Interviewer: What surface of the target does the binder cover?

Designer: The target is a Uma2 family endonuclease from Eubacteriales, possibly just one domain. The binder, a nanobody, covers a largely hydrophobic helix face and neighbouring strands and loops. The structures are models, so every binding effect is a prediction rather than a measurement.

Interviewer: The target sequence is: MALEKKEEWKTIADVEALPEGTRAELIDGEIFYNMAAPTVVHQEIVGFLTRKIGNYIESNNGKCKVYPAPFDVQLSANDKYNLVQPDVTVVCDRDKLSNGKRCIGAPDWVIEVVSPSTENNDYIRKLMKYSMAGVREYWIIDPKNDRIVVYNLEMGLQAGAFDPPKTLKEKVKVNIYPELEIDFSQLEL

The starting nanobody, numbered sequentially rather than by an antibody scheme, is: EVQLVESGGGLVQPGGSLRLSCAASGFSSRAAMWAWFRQAPGKEREFVAESRLNRRPVYGASVVGRFTMSRDDSKNTVYLQMNSLRAEDTAVYYCAAVLYVGDDDLGVYWGQGTLVTVSS

In silico complex, binder last:
């Protein structure tokens, strides 16, 4: 009798059991380690966005929170096989933060800055995962190729909104915050 | 305009089988990824299956071993063979796709859904 081998699905508990300080994401039961240190450019973009978004929220007495990575997101409370760490996360439903540990449920806005370790396929899988989970807005910023791609995922099941890409010299409107515009020309790289 | 249209839903007895189809129109290139999701009344949307280009399908824990996904890229169509159906499989089933739009751009698209009811 031949044994049928199944791939072992890892869980969030398996990620939590990793050595302290390990940076990892879990996607469909598979662990992805982030071994590369972030670059200065990556940090400049994340810091810039965190400041601009944070200032907008505070100035408008908003209830949303903005978090730079590392910050864990479990896209659904019933999904123990997925745990992501977006570069910038905006969460407007504070109940998703009530556990004090991570975001449980879909954030409103997710921003990812492309690095050499993620440039090949993370966008395809993550675009599907964020769309499925109910993330409202998703940005992919690729500094190497001077591109900002904005997805409006709030258009329901029939919509896959894709605006023409912007450059890191342009103003970019935020779909979920109609009065917020991120002026990347202010970003000094 | 890109459209995804599911078909093959219906009423079936526990232990029975159904085959769902999802066809894309308005798109003549390749899909980077196909997926099936489902949503039961009063519940969150649940991942069922995905197929990335040149990769074996991946299944949700609740359906692995019972459901089989396949794709026919020449017809821009994916299928979900659902065997050994249970009452808890009752849901609206949605297909979704990540499609290449032009050379380097991606779009995500969803179908309208097809209802599967598993009831004695």
């Amino acid at each position: 009798m031949a044994l049928e081998k199944k791939e072992e699905w890892k869980t969030i508990a398996d990620v939590e059991a990793l050595p302290e300080g390990t940076r990892a994401e879990l996607i469909d039961g598979e662990i992805f380690y982030n071994m590369a240190a972030p670059t200065v450019v990556h940090q400049e973009i994340v810091g810039f966005l965190t400041r601009k978004i944070g200032n907008y929220i505070e100035s408008n007495n908003g209830k949303c929170k903005v978090y730079p990575a590392p910050f864990d997101v479990q896209l659904s409370a019933n999904d123990k096989y997925n745990l992501v760490q977006p570069d910038v996360t905006v969460v407007c439903d504070r109940d998703k933060l009530s556990n004090g540990k991570r975001c449980i449920g879909a954030p409103d806005w997710v921003i990812e800055v492309v690095s050499p370790s993620t440039e090949n396929n993370d966008y395809i899988r993550k675009l599907m995962k964020y769309s499925m989970a109910g993330v409202r807005e998703y940005w992919i910023i690729d500094p190497k190729n001077d591109r900002i791609v904005v997805y409006n995922l709030e258009m329901g099941l029939q919509a896959g909104a894709f605006d023409p890409p912007k450059t890191l010299k342009e103003k970019v409107k935020v779909n979920i915050y109609p009065e917020l515009e991120i002026d990347f020309s202010q970003l000094e790289l | 305009e890109v459209q995804l249209v599911e078909s093959g839903g219906g009423l079936v007895q526990p232990g029975g089988s159904l085959r769902l189809s999802c066809a894309a129109s308005g798109f003549s290139s390749r899909a980077a990824m196909w997926a099936w999701f489902r949503q039961a009344p009063g519940k969150e949307r649940e991942f069922v299956a995905e197929s990335r280009l040149n990769r074996r399908p991946v299944y949700g824990a609740s359906v692995v071993g019972r459901f089989t996904m396949s794709r026919d890229d020449s017809k821009n169509t994916v299928y979900l063979q659902m065997n050994s159906l249970r009452a808890e499989d009752t849901a609206v089933y949605y297909c979704a796709a990540v499609l290449y739009v032009g050379d380097d751009d991606l779009g995500v698209y969803w179908g309208q859904g097809t209802l599967v009811t598993v009831s004695s």

Each mutant is compared with the reference, the best design so far. Take Arg52Leu and Val58Ile in CDR2. Arg52 lies against target Arg125, and Val58 against target Trp9. Tighter or looser binding?

Designer: Tighter, as predicted, so both carry forward. Leu52 touches target Ile124 and Arg125, while Ile58 keeps Trp9 and adds Asp28. Relieving repulsion between arginines plausibly helps, though neither mutation is isolated.

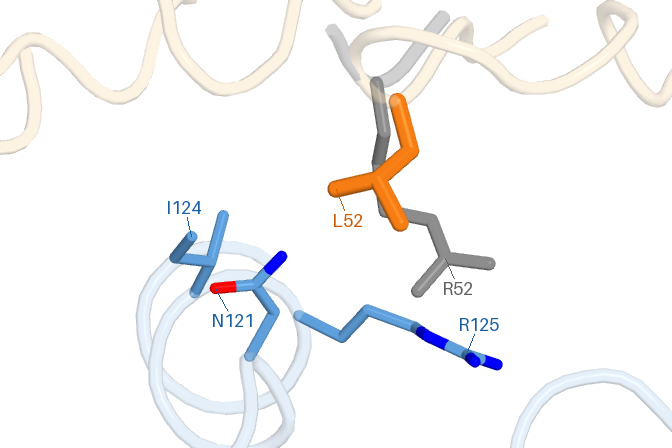
Arg52Leu near target Asn121, Ile124 and Arg125, with the old side chain gray, the new orange and target residues blue. Each close-up shows one of several predicted models, with close polar atoms joined by dashes; the text goes by what most predictions agree on, which may be fewer bonds.

Interviewer: Would Tyr59Arg and Leu106Gly be worth keeping? Tyr59 has no steady contact. Leu106, in CDR3, packs against target Ile124, its backbone hydrogen-bonding to Tyr151.

Designer: No, predicted binding declines sharply, and the binder has no reliable placement. Glycine removes a hydrophobic side chain and may loosen the loop.

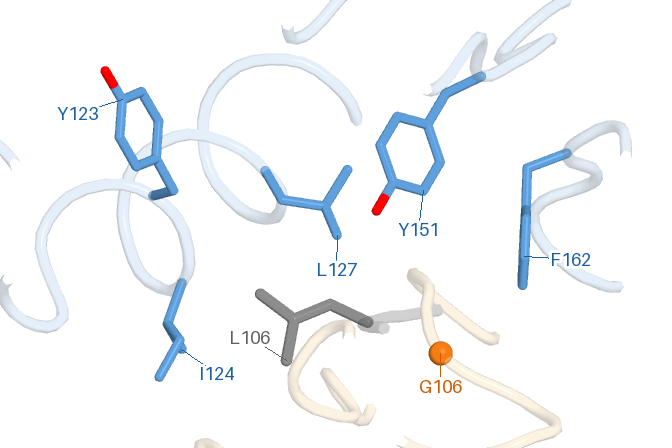
Leu106Gly overlaid on the reference pose, near target Ile124 and Tyr151.

Interviewer: Consider Met33Trp, Arg56Glu, Ala96Tyr and Leu106Val. Met33 and Leu106 touch target Ile124, Met33 and Ala96 touch Met128, and Arg56 has no regular partner. Is this a stronger binder?

Designer: No, it's predicted to be far weaker, with no convincing docked arrangement. Two large rings may crowd the target helix.

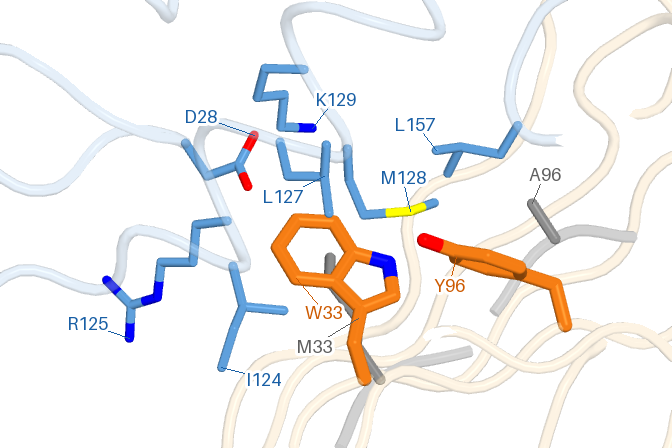
Met33Trp and Ala96Tyr near target Ile124 and Met128.

Interviewer: In CDR3, Val101 rests on target Phe162, and Gly107 grazes Leu127 and Phe162. Do Val101Ala and Gly107Lys help or hurt?

Designer: They hurt badly in the model. Ala101 loses contact, Lys107 meets target Gly160 and Phe162, and the binder shifts, losing Val108's backbone hydrogen bond to Gly160. There may be little room for a side chain at 107.

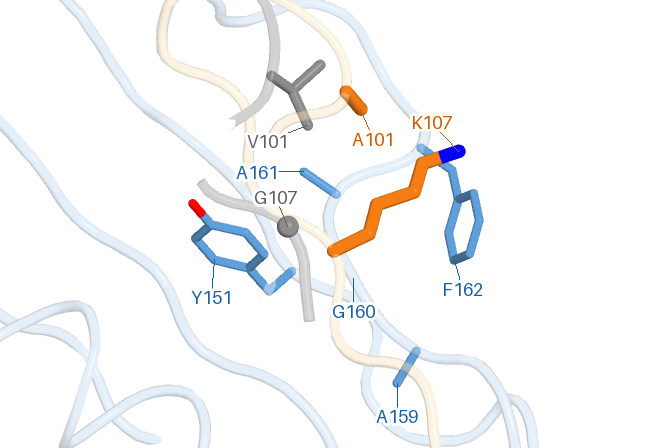
Gly107Lys and Val101Ala near target Gly160 and Phe162.

Interviewer: Are Ala32Leu, Met33Leu, Ile58Val and Val101Leu an upgrade? In CDR1, Ala32 touches target Ile124, and Met33 both Ile124 and Met128. Ile58 contacts Trp9 and Asp28, and Val101 contacts Phe162.

Designer: No, they're a large predicted downgrade. The binding geometry is uncertain, so contacts can't explain why these conservative changes cost so much.

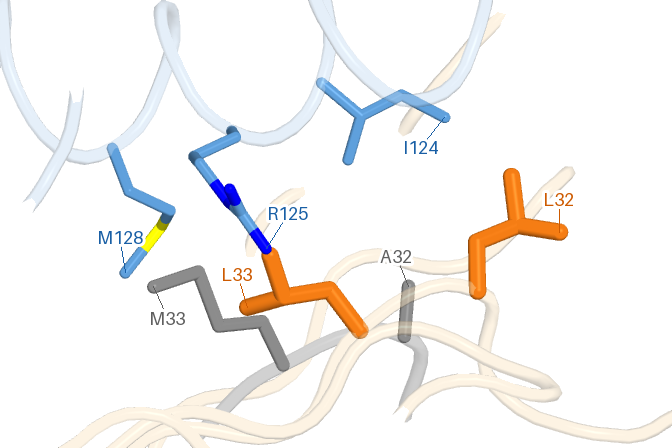
Met33Leu and Ala32Leu near target Ile124, Arg125 and Met128.

Interviewer: Characterise Ala32Leu and Met33Leu with Leu106Ala. All three original residues touch target Ile124.

Designer: Severely impaired predicted binding. Both CDR1 leucines reach Ile124. Ala106 keeps the backbone bond to target Tyr151 but loses its packing, and the binder's Val108 bonds to Ala159 instead of Gly160. The missing side chain at 106 is a plausible cause.

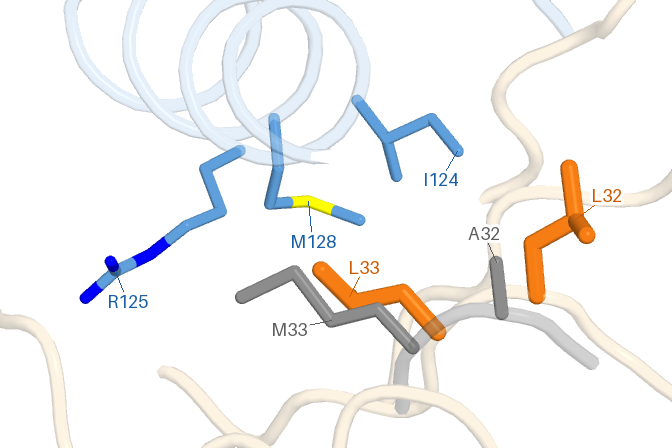
Met33Leu and Ala32Leu beside target Ile124, Arg125 and Met128.

Interviewer: Tighter or looser after Ala35Thr, Glu50Val, Arg56Ser and Gly107Met? Ala35 touches target Met128, and Glu50 forms a salt bridge with Lys129, close to Asp28. Arg56 is free, and Gly107 brushes Leu127 and Phe162.

Designer: Much looser, by prediction, with no dependable pose. Losing the salt bridge or crowding position 107 could each contribute.

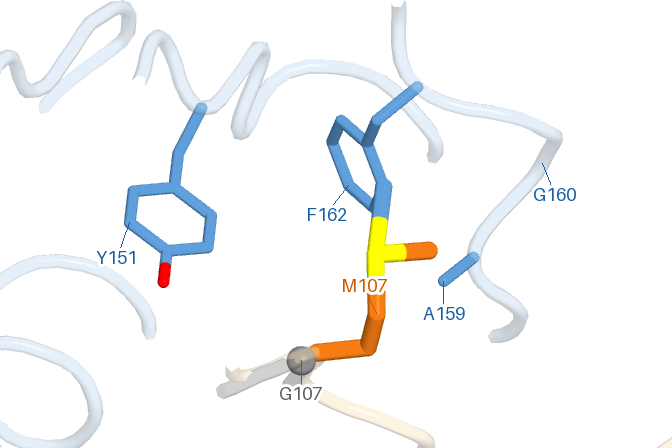
Gly107Met near target Tyr151, Gly160 and Phe162.

Interviewer: Met33 and Val98 both sit on target Ile124 and Met128. Would Met33Tyr and Val98Leu be worth adopting?

Designer: No, modelled binding falls steeply and the placement is unresolved. Enlarging two residues against the same helix face may overfill the space.

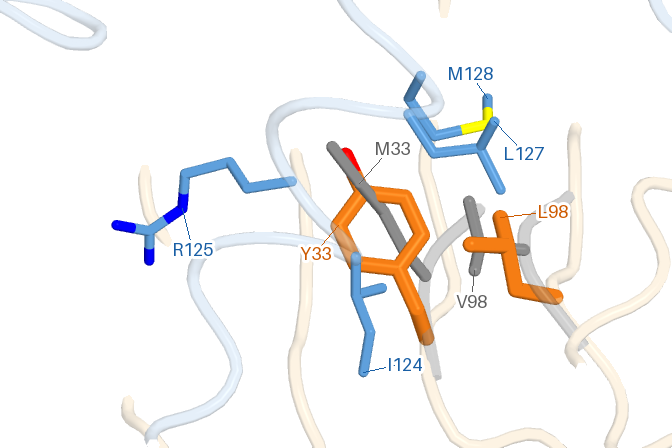
Val98Leu and Met33Tyr near target Ile124 and Met128.

Interviewer: Do Met33Leu, Leu52Pro and Leu106Tyr make a stronger binder? All three positions contact target Ile124, and Leu52 also touches Arg125.

Designer: No, a much weaker one is expected. Leu33 covers target Ile124, Arg125 and Met128, but Pro52 loses contact. Tyr106 stays on Ile124, its backbone bonding to Ala161 instead of Tyr151. Proline may distort CDR2, and tyrosine may displace CDR3.

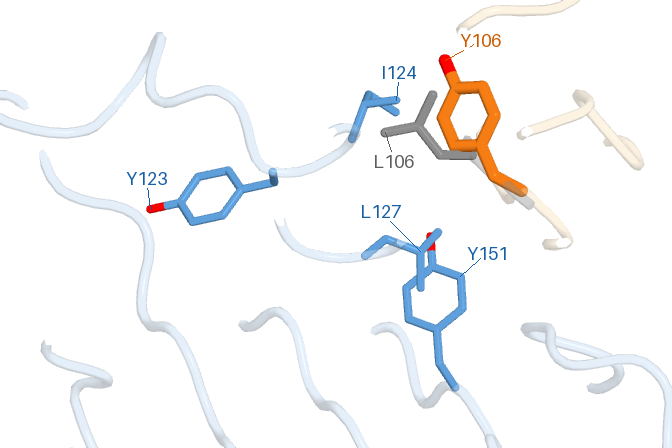
Leu106Tyr near target Ile124, Leu127 and Tyr151.

Interviewer: Now Ala32Leu and Met33Leu, at positions touching target Ile124, join Asp105Leu. Asp105 forms a salt bridge with target Arg147. Help or hurt?

Designer: They help predicted binding, and all three enter the reference. Leu32 keeps Ile124, Leu33 adds Arg125, and Leu105 packs against target Arg147, Phe162 and Pro165. Hydrophobic contact apparently can replace that salt bridge. The same CDR1 pair fares poorly with Leu106Ala, suggesting that the accompanying CDR3 change matters.

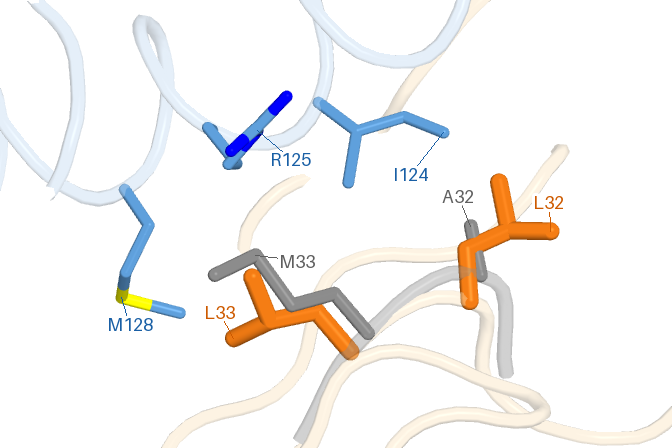
Met33Leu and Ala32Leu with target Ile124, Arg125 and Met128.

Interviewer: Are Tyr59Leu, Val98Thr, Val108Glu and Tyr109Thr an upgrade? Tyr59 has no steady partner, and Val98 touches target Ile124 and Met128. Val108 covers Leu127, Met128 and Ser131, and Tyr109 skims Ala159 and Gly160.

Designer: No, a major computed downgrade, without a trustworthy pose. Putting polar and charged groups against the hydrophobic helix face is probably costly.

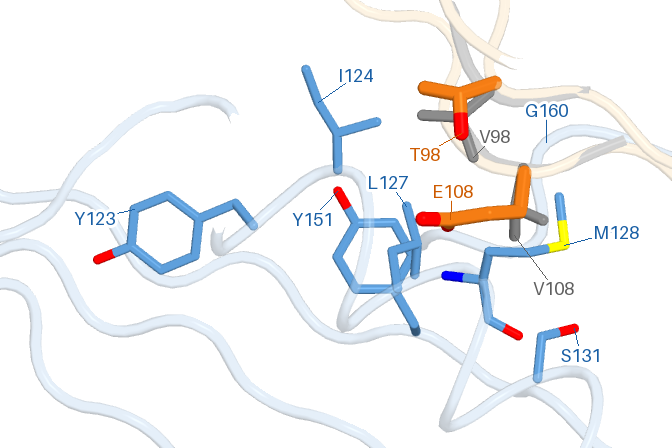
Val108Glu and Val98Thr overlaid on the reference pose, near target Ile124, Leu127 and Met128.

Interviewer: Characterise Leu33Tyr with Leu105Met. Leu33 contacts target Ile124, Arg125 and Met128, and Leu105 contacts Arg147, Phe162 and Pro165.

Designer: Heavily impaired binding in the model. Tyr33 keeps those partners, and Met105 exchanges Arg147 for Val149. Elsewhere, the binder's Ala35, Ile58 and Leu106 each lose a contact, so the ring may disturb the surrounding fit.

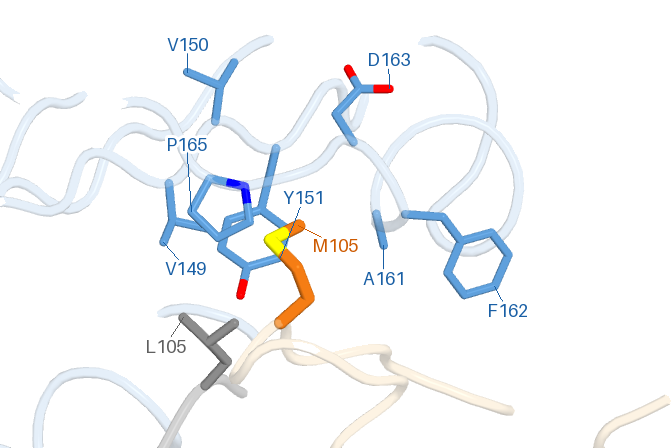
Leu105Met near target Val149, Phe162 and Pro165.

Interviewer: Tighter or looser with Tyr100Ala, Asp103Trp and Val108Ile? Tyr100 grazes target Asn120, and Asp103 has a backbone hydrogen bond to Arg147. Val108 lies on the helix, its backbone bonded to Gly160.

Designer: Far looser, the prediction says. Ala100 makes no steady contact, Trp103 rests on target Asp163, Pro164 and Pro165, and Ile108 reaches Leu157. Both backbone bonds disappear, as does the bond from binder Trp110 to target Ser131. The added packing seemingly can't compensate.

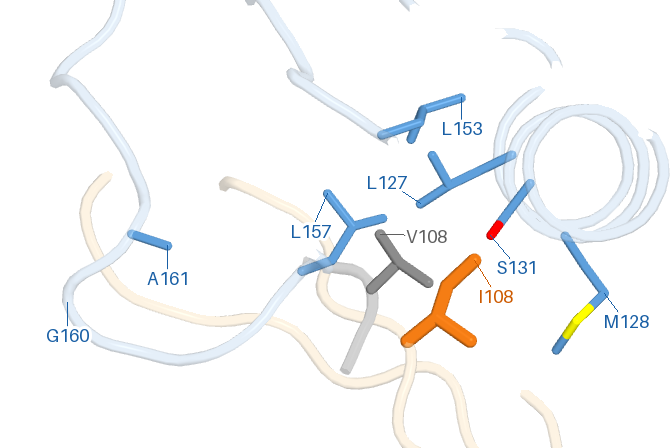
Val108Ile near target Leu127, Met128 and Leu157.

Interviewer: Would you keep Leu52Tyr, Tyr59Leu, Leu105Phe and Leu106Met? Leu52 now touches target Asn121, and Tyr59 nothing steadily. Leu105 meets Arg147, Phe162 and Pro165, while Leu106 packs on Tyr123 and Ile124 and bonds to Tyr151.

Designer: No, expected binding drops greatly. Tyr52 adds target Ile124, Leu59 brushes Trp9, and Phe105 lies along Phe162 to Pro165. Met106 touches Tyr151 without the hydrogen bond, so CDR3 may be less well seated.

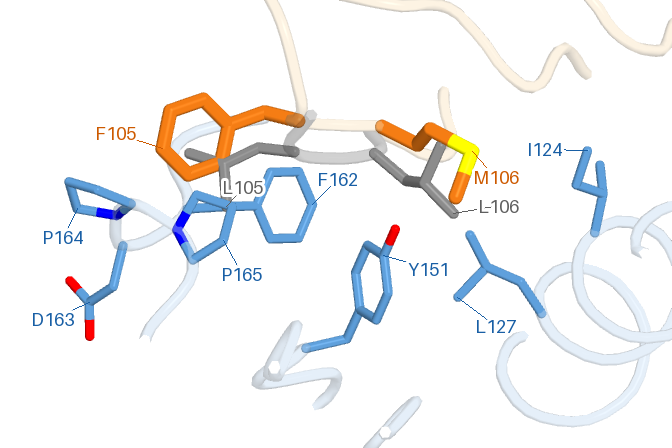
Leu105Phe and Leu106Met near target Tyr151 and Phe162, with the old binder overlaid on the new pose.

Interviewer: Do Leu52His, Arg56Lys and Ile58Arg give a stronger binder? Leu52 contacts target Asn121, Arg56 grazes Glu4, and Ile58 rests on Trp9 and Asp28.

Designer: No, it's modelled as far weaker, and its position is uncertain. Two hydrophobic residues turn polar or charged, which may spoil their packing.

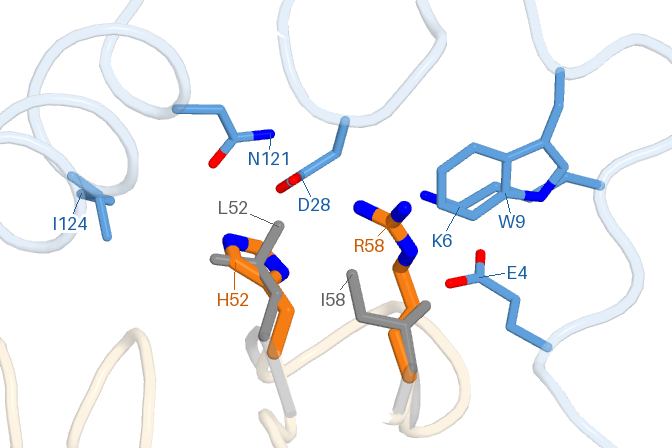
Ile58Arg and Leu52His overlaid on the reference pose, near target Trp9, Asp28 and Asn121.

Interviewer: Do Leu32Asp, Arg55Thr and Tyr109Ala help or hurt? Leu32 touches target Ile124, Arg55 is near the like-charged Arg125, and Tyr109 skims Ala159 and Gly160.

Designer: They hurt predicted binding greatly, leaving no credible pose. Placing aspartate against Ile124 may outweigh any relief of repulsion.

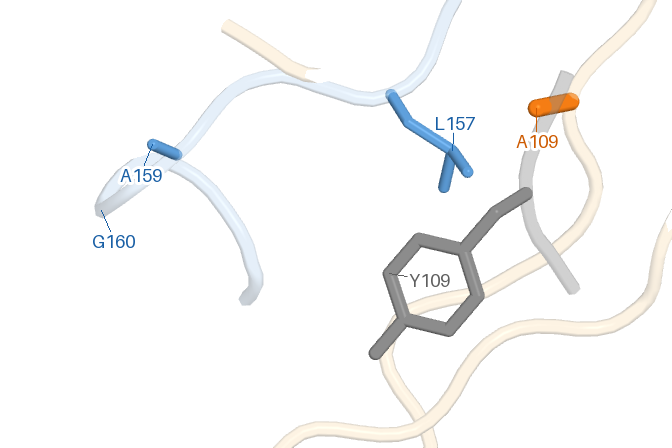
Tyr109Ala near target Leu157, Ala159 and Gly160.

Interviewer: Are Arg56Pro, Pro57Ile, Tyr100Ala and Val101Leu an upgrade? Arg56 grazes target Glu4, Pro57 has no steady partner, Tyr100 brushes Asn120, and Val101 touches Phe162.

Designer: Yes, a predicted upgrade, and all four stay. None of the new residues contacts the target steadily, and binder Ala35 loses target Met128, so contacts don't explain it. Loop shape might.

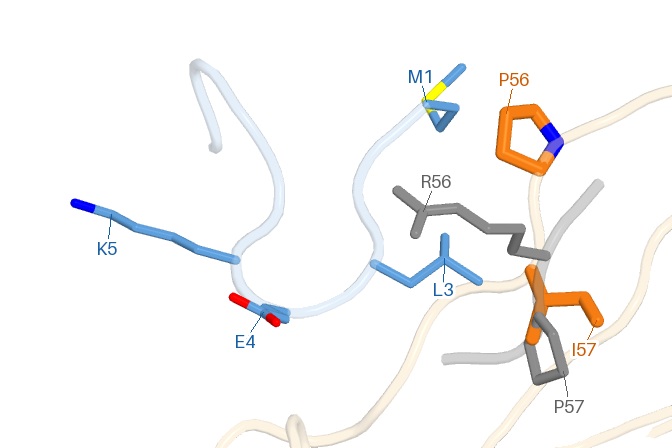
Arg56Pro and Pro57Ile near target Leu3 and Glu4.

Interviewer: Which design is best overall?

Designer: That one, with a confidently modelled interface and far better predicted binding than the start. It carries Ala32Leu, Met33Leu, Arg52Leu, Arg56Pro, Pro57Ile, Val58Ile, Tyr100Ala, Val101Leu and Asp105Leu.

Its sequence is: EVQLVESGGGLVQPGGSLRLSCAASGFSSRALLWAWFRQAPGKEREFVAESLLNRPIIYGASVVGRFTMSRDDSKNTVYLQMNSLRAEDTAVYYCAAVLALGDDLLGVYWGQGTLVTVSS

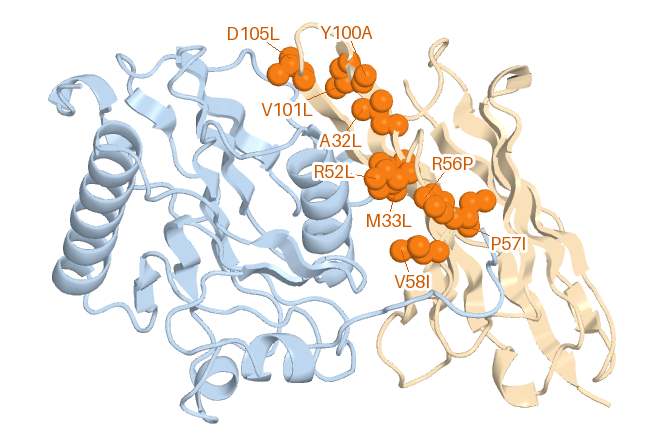
The final complex, with the target pale blue, the binder pale orange and side chains that differ from the start as orange spheres.

Interviewer: What does this target want from a binder?

Designer: The predictions favor modest aliphatic side chains against its helix, especially Ile124, Leu127 and Met128. The binder supplies Leu32, Leu33, Leu52, Ala96, Val98, Leu106 and Val108 along that face, with framework Phe37 and Trp110 covering target Met132. At the edges, they favor Leu105 by target Pro165 and Ile58 by Trp9. Hydrogen bonds appear to position this packing: binder Leu106 to target Tyr151, Val108 to Ala159 or Gly160, Asp103 to Arg147, and Trp110 to Ser131 and Leu157.

They disfavor aromatic rings at binder position 33, charges at 32 or 108, long side chains at 107, and every tested replacement of Leu106. Those mutations always come with others, so each individual preference remains an inference.